Biochemist: The target is a heavy-metal-associated domain-containing protein from Cyanobacteriota: MPIQLYVPSIICKNCADKVAQAIVNTDPKAAVKIDLETKHVEAETQATELAVRTAIAAIGTQSTKKRLRK

The starting antibody Fv is: VH: EVQLVESGGGLVQPGGSLRLSCAASGFTKRPYQTHWVRQAPGKGLEWVAYIKLSGRFTDYADSVKGRFTISADTSKNTAYLQMNSLRAEDTAVYYCSRIEISDDSDIFYDYWGQGTLVTVSS VL: DIQMTQSPSSLSASVGDRVTITCRASQAMFQALAWYQQKPGKAPKLLIYANDLTASGVPSRFSGSGSGTDFTLTISSLQPEDFATYYCQSFFDKFTFGQGTKVEIK

This is the structural model for those sequences.
Amino acid sequence: MPIQLYVPSIICKNCADKVAQAIVNTDPKAAVKIDLETKHVEAETQATELAVRTAIAAIGTQSTKKRLRK
Amino acid sequence: EVQLVESGGGLVQPGGSLRLSCAASGFTKRPYQTHWVRQAPGKGLEWVAYIKLSGRFTDYADSVKGRFTISADTSKNTAYLQMNSLRAEDTAVYYCSRIEISDDSDIFYDYWGQGTLVTVSS
Amino acid sequence: DIQMTQSPSSLSASVGDRVTITCRASQAMFQALAWYQQKPGKAPKLLIYANDLTASGVPSRFSGSGSGTDFTLTISSLQPEDFATYYCQSFFDKFTFGQGTKVEIK
């Protein structure tokens, strides 16, 4: 079954393209579908959901260090 | 306030069966995964299985695949591990662990019970 | 499945020491490594996830580093409460733990 994620940081096509690339960097054989309006990401991959989520979190968030709950 | 409580451990003979429960309380409506992790006496941690309730995804360590089944009853906030064809090497403390994942923040929240002992001995 | 090999299996250190623990994956993986601490008779506790992200409430003296196949947990100044066993875990394709590293008082 494909992994299904809600990724609220997707606000434009460029954001969506970065998310898709992050998943492909994790698993080069992944098939990724992104719906810009609903911000839903569907990924067919051997990687776990946790691995996919951490790959997405690593994108432009390297400049945003919100890593701990306050 | 947030708690996970394992139960159902005990002494069982090889080839026997046992069902463990992991009762959750004090949690919010965030998406989550429930894992079983075991630790044989004096040994390290071994991941056993997980279930994601929202998608009903499951997976198992190769050492237990075909013998163990993870399931959940959302109305009781409880996950289960059905253990069949038990062997001496399954003797361990079994922990349930919950990972909550925020869809909008990607922050992981990690929770563990205190474990339940399963002894498989003739 | 990815296998994890930790080293050392144990070490002795004094309060205030800098401690490093390493973990090697059997194949490269992207940001899919976690570190846990376990004290005797207690459940494990998440310290680090995604190679270098600090979990909530974890002291800043704990840090993770590494990529590909080689990963390191560092405790910059060991405290009395840090004497414990530490485990790495891959969460790339399964959730496999390393064998553990016991950190003892010298």

Structural biologist: Every structure and change in binding discussed here is a computational prediction, not an observation.

Biochemist: With each chain numbered sequentially, the first step is VL D93->H in CDR-L3, where the aspartate grazes target Q46 and T48. Does it do anything to binding?

Structural biologist: Yes, it strengthens predicted binding, and this becomes the reference, our best design so far. Histidine brushes target Q46, A47 and T48. VL F30 gains target A58, while VL F92 loses target A47. Shedding a negative charge may matter more than these light contacts.

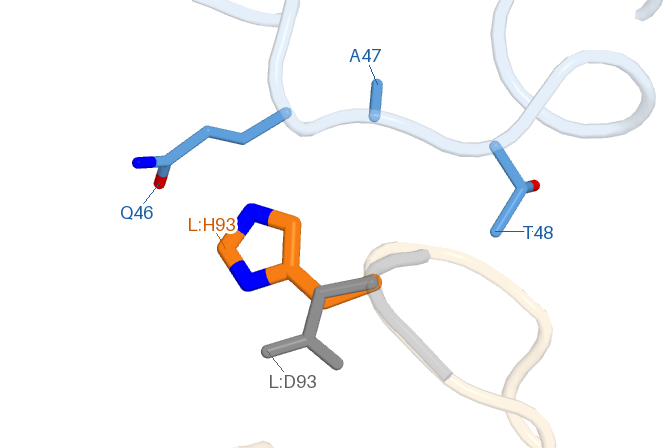
VL D93->H beside target Q46, A47 and T48, with the old side chain gray, the new one orange and target residues blue. Only one of the repeated predictions is pictured each time, with dashes for its possible hydrogen bonds; the description keeps to bonds found in a majority of the models.

Biochemist: VH F108 in CDR-H3 rests against target L50. Is F108->Y a gain or a loss?

Structural biologist: A large predicted loss, so phenylalanine stays. The variant cannot be placed reliably, but the added hydroxyl may be costly to bury beside a leucine.

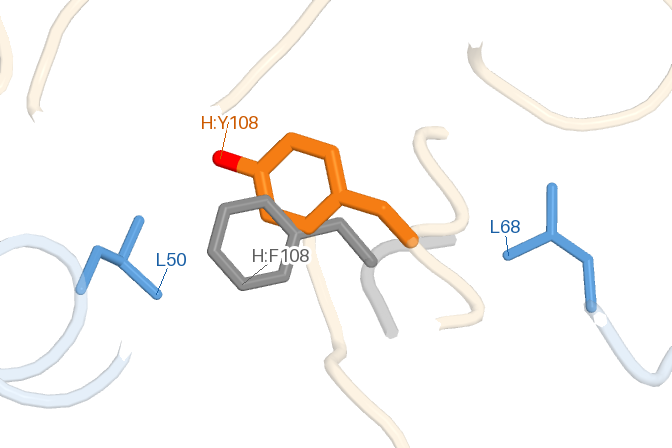
VH F108->Y overlaid on the reference pose, with target L50 and L68.

Biochemist: Its neighbour VH Y109 lies against target R69. Does Y109->K reduce affinity?

Structural biologist: Yes, predicted affinity falls. No dependable pose emerges, though lysine plausibly trades a ring that suits arginine for a charge that repels it.

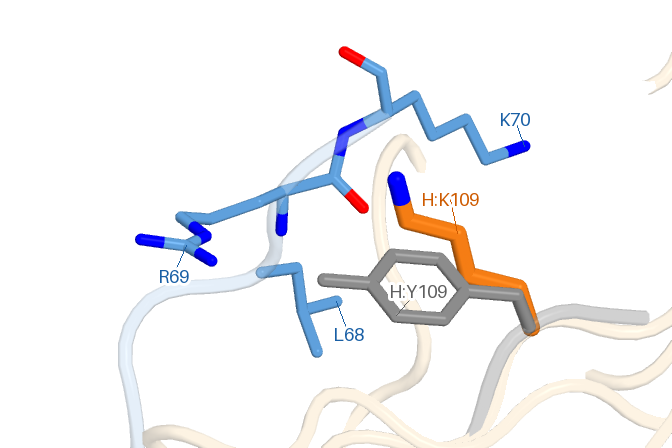
VH Y109->K overlaid on the reference pose, with target L68, R69 and K70.

Biochemist: VL F91 in CDR-L3 contacts target L50, A51 and T54, and its backbone hydrogen-bonds to target T48. Does F91->K affect binding?

Structural biologist: Yes, it greatly weakens modelled binding and leaves the pose uncertain. A flexible, charged side chain is probably a poor cover for this largely nonpolar stretch of helix.

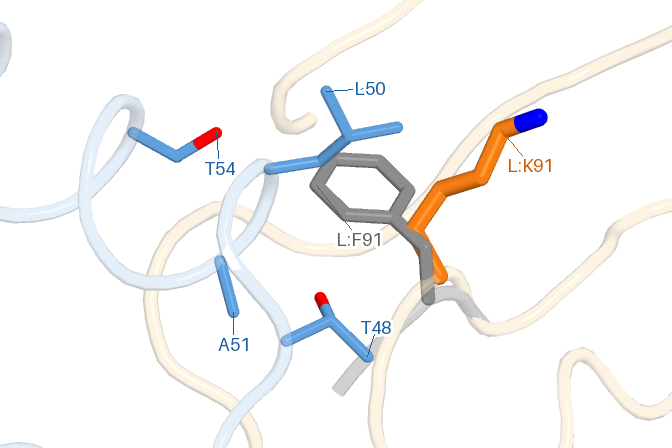
VL F91->K overlaid on the reference pose, with target T48, L50, A51 and T54.

Biochemist: VH D106 in CDR-H3 sits against target A57. Is D106->V a gain or a loss?

Structural biologist: A predicted loss, with no trustworthy placement. Valine should suit an alanine, so that contact doesn't explain it. Perhaps the aspartate's charge complements the target's nearby arginines and lysine.

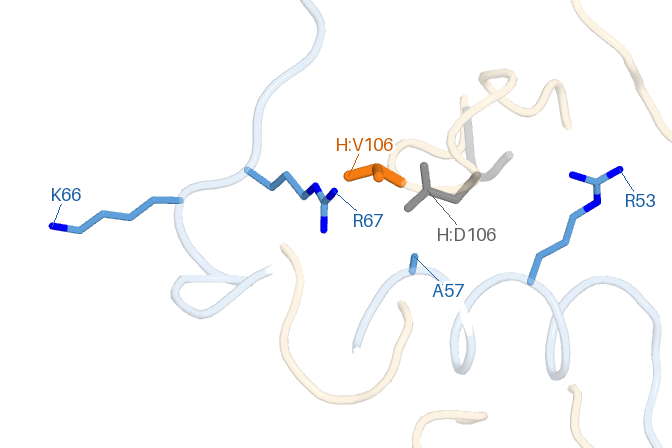
VH D106->V with target R53, A57, K66 and R67.

Biochemist: VL A50 in CDR-L2 touches target T54. Does A50->Y lower affinity?

Structural biologist: Yes, computed affinity drops sharply. The new arrangement is unresolved, but a tyrosine ring probably cannot fit where a methyl group meets the helix.

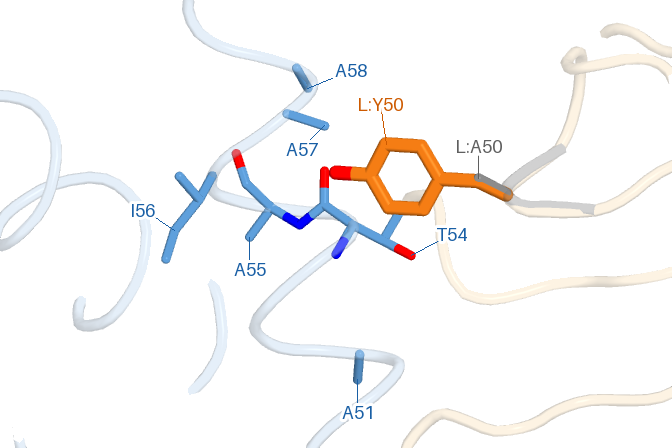
VL A50->Y overlaid on the reference pose, with target A51 and T54 through A58.

Biochemist: VH I107 in CDR-H3 leans on target K66. Does I107->P change binding at all?

Structural biologist: Yes, binding is predicted to weaken, and no clear pose results. Proline restricts the backbone and removes an amide hydrogen, so it may distort the loop as well as sacrifice isoleucine's packing.

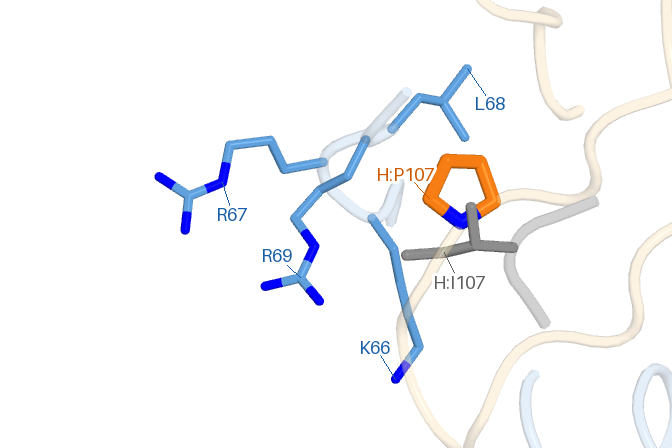
VH I107->P overlaid on the reference pose, with target K66, R67, L68 and R69.

Biochemist: Back at VH Y109, which lies against target R69, is Y109->H a gain or a loss?

Structural biologist: A computed loss. Histidine keeps no consistent contact with the target. Since lysine also fares worse, the position seems to prefer tyrosine's larger, uncharged ring.

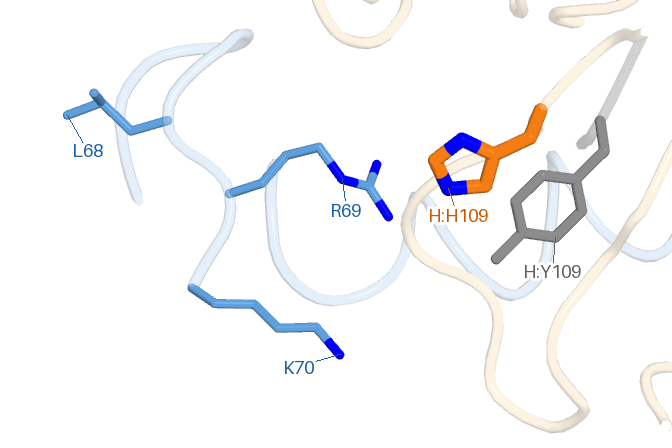
VH Y109->H with target L68, R69 and K70.

Biochemist: VH G55 in CDR-H2 has no stable contact with the target. Does G55->S reduce affinity?

Structural biologist: Yes, expected affinity decreases. Serine makes no lasting contact either, but others rearrange. VH Y32 gains a hydrogen bond to target E49 and packing against target E49 and R53. Meanwhile VH I101 loses target L50, VL F30 loses target A58, and VL A50 loses target T54. The effect looks indirect, perhaps through a loop shape that favors glycine.

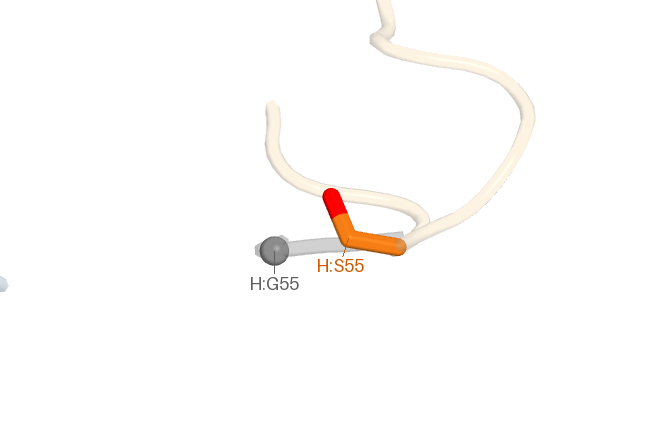
VH G55->S, with no target residue close enough to draw.

Biochemist: VL K94 in CDR-L3 only skims target T48. Does K94->R do anything to binding?

Structural biologist: Yes, it weakens predicted binding, and the variant has no reliable pose. The charge is unchanged, and such a marginal contact offers no clear explanation.

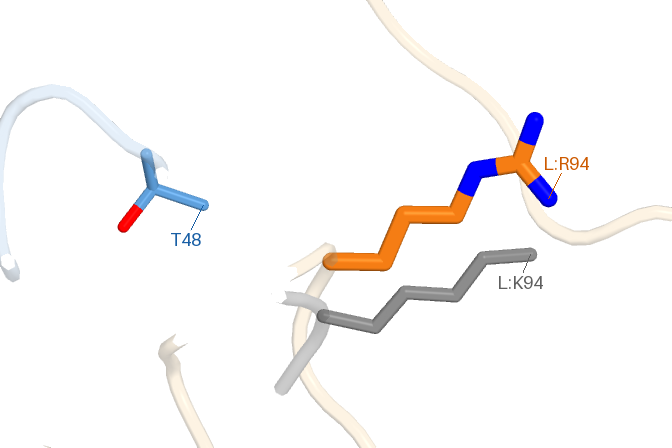
VL K94->R with target T48.

Biochemist: In the same loop, VL F92 rests on target T26 and shares a backbone-to-backbone hydrogen bond with target T48. Is F92->W a gain or a loss?

Structural biologist: A predicted gain, so the reference now carries VL W92 and H93. Tryptophan keeps the backbone bond, packs against target T26, D27 and A47, and hydrogen-bonds to both the side chain and backbone of target T26. VL H93 also gains a hydrogen bond to the backbone of target Q46. The indole likely suits this partly polar patch by offering a broader surface and an NH donor that phenylalanine lacks.

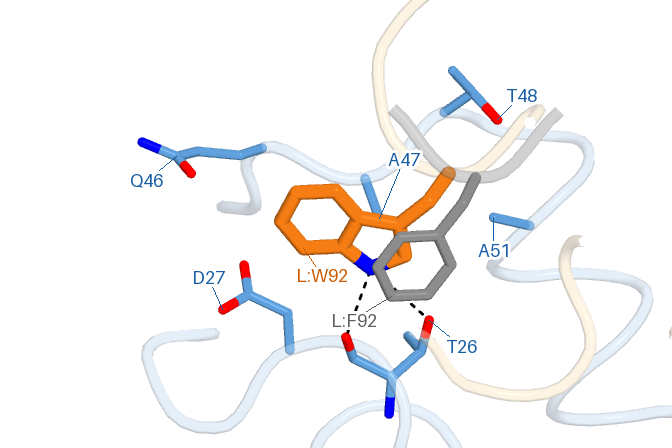
VL F92->W with target T26, D27, Q46, A47, T48 and A51.

Biochemist: In this reference, VH F108 contacts target L50 and T54. Does F108->Y reduce affinity here?

Structural biologist: Yes, modelled affinity falls, though less severely than before. Tyrosine retains both contacts, so lost packing is not the evident cause. Its hydroxyl may give up water without finding a partner on the target.

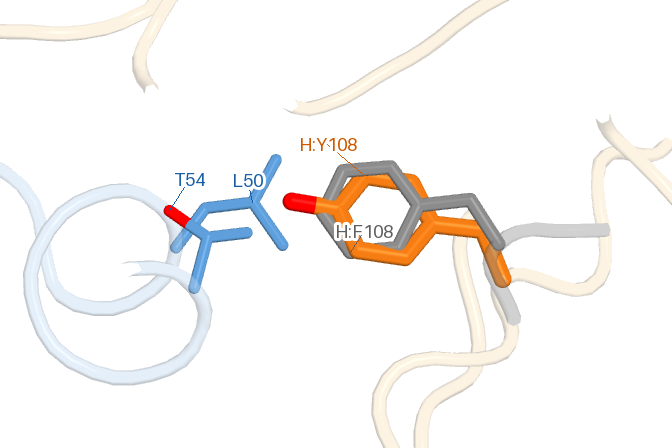
VH F108->Y with target L50 and T54.

Biochemist: VL H93 now hydrogen-bonds to the backbone of target Q46. Does H93->S affect binding?

Structural biologist: Yes, it strengthens computed binding, and serine joins VL W92 in the reference. It loses that hydrogen bond and only brushes target Q46 and T48, so the contacts don't account for the gain. Taken together, aspartate, histidine and serine suggest that a small, neutral residue suits this spot.

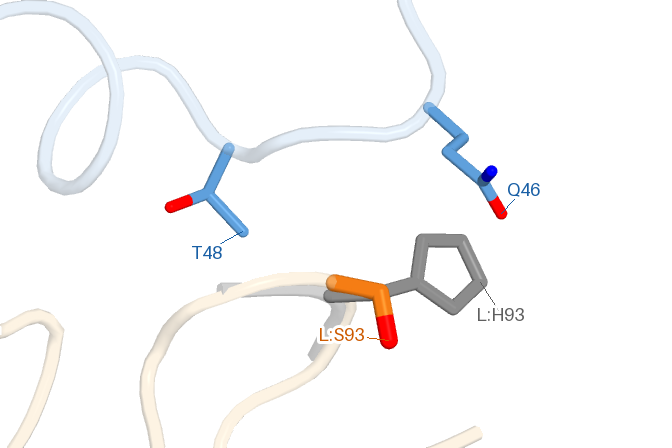
VL H93->S with target Q46 and T48.

Biochemist: VH Q33 in CDR-H1 lightly touches target E49 and L50. Is Q33->L a gain or a loss?

Structural biologist: A large loss in the predictions. Leucine has no persistent target contact, and VH R56 loses target M1, although VL W92 gains a backbone hydrogen bond to target T48. These changes hardly explain the size of the effect. Glutamine may provide a polar environment beside the charge of target E49.

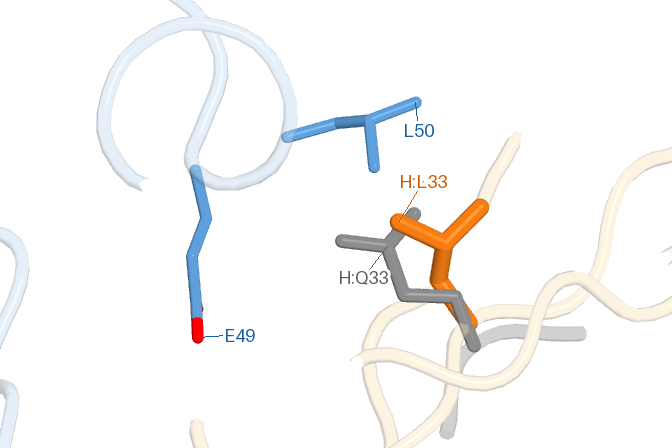
VH Q33->L with target E49 and L50.

Biochemist: VL Q31 in CDR-L1 just reaches target T54 and A58. Does Q31->Y lower affinity?

Structural biologist: Yes, predicted affinity declines. Tyrosine packs against both, and its backbone hydrogen-bonds to target T54. However, VH F57 loses target P2, VL F30 loses target A58, and VL W92 loses a hydrogen bond to target T26. Accommodating the ring seems to cost more elsewhere than it earns locally.

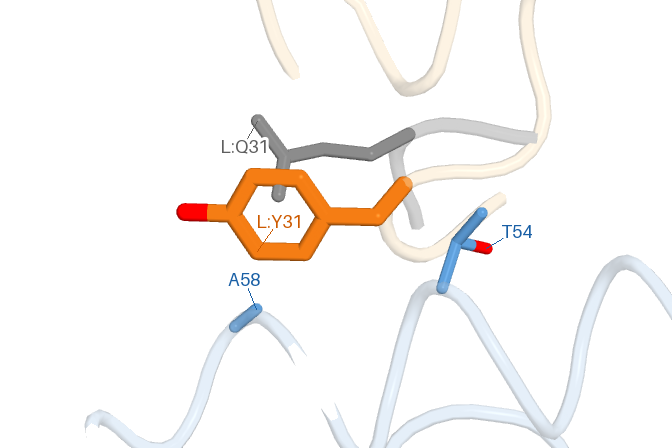
VL Q31->Y with target T54 and A58.

Biochemist: VL W92 hydrogen-bonds to target T26, lies against target D27, Q46 and A47, and pairs its backbone with that of target T48. Does W92->A do anything to binding?

Structural biologist: Yes, it weakens modelled binding, so tryptophan stays. Of those contacts, only the backbone bond survives. The pose shifts, VH R56 loses target M1, and VL F30 loses target A58. This suggests that the indole helps orient the whole binder.

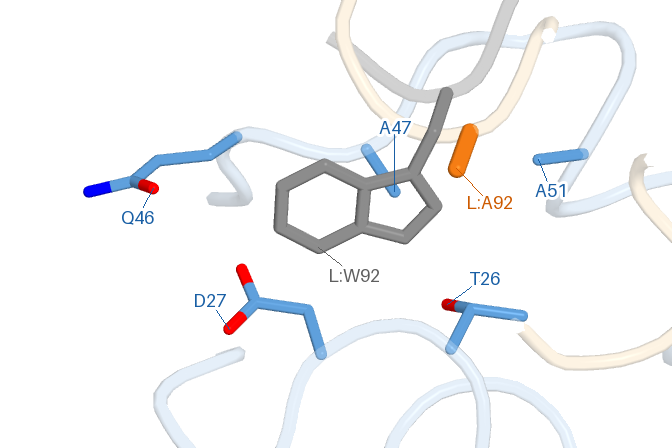
VL W92->A with target T26, D27, Q46, A47 and A51.

Biochemist: Which design is best overall?

Structural biologist: The one carrying the substitutions VL F92->W and D93->S, the latter reached by way of histidine. It is predicted to be far better than the start, and its interface is modelled with confidence.

Its sequence is: VH: EVQLVESGGGLVQPGGSLRLSCAASGFTKRPYQTHWVRQAPGKGLEWVAYIKLSGRFTDYADSVKGRFTISADTSKNTAYLQMNSLRAEDTAVYYCSRIEISDDSDIFYDYWGQGTLVTVSS VL: DIQMTQSPSSLSASVGDRVTITCRASQAMFQALAWYQQKPGKAPKLLIYANDLTASGVPSRFSGSGSGTDFTLTISSLQPEDFATYYCQSFWSKFTFGQGTKVEIK

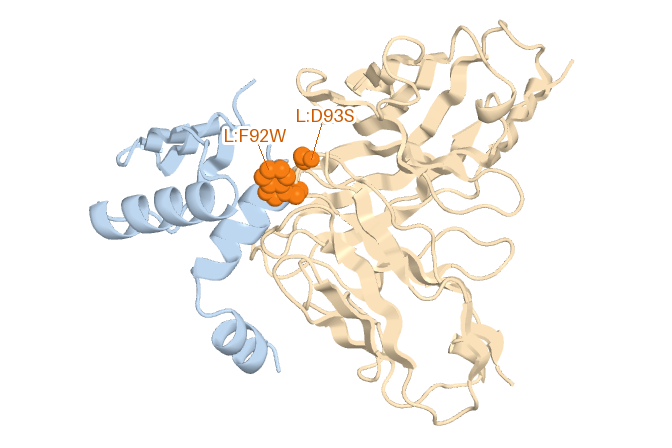
The whole final complex, with the target pale blue, the binder pale orange and the side chains that differ from the start as orange spheres.

Biochemist: What does this target want from a binder?

Structural biologist: The predictions favor a nonpolar cover over target L50 and A51. VH I99, I101 and F108 and VL F91 and F95 surround that leucine, and phenylalanine is preferred to tyrosine at VH 108 and to lysine at VL 91. Beside this core, the backbones of VL F91 and W92 hydrogen-bond to target T48. VL 92 does best with tryptophan, a large ring that can also hydrogen-bond to target T26, and VL 93 with small, neutral serine.

Around the edge, VH K52 forms a salt bridge with target E49, VH R56 and F57 cover target M1, and VL F30 meets target A55 and A58, though no step tests those positions.

The predictions also favor keeping VH Q33, G55, D106, I107 and Y109 and VL K94, even though none is a firm contact in the final model. They argue against added charge or hydroxyls in the nonpolar core and bulky rings at VL 31 or 50, where even new local contacts can come at the expense of the rest of the interface.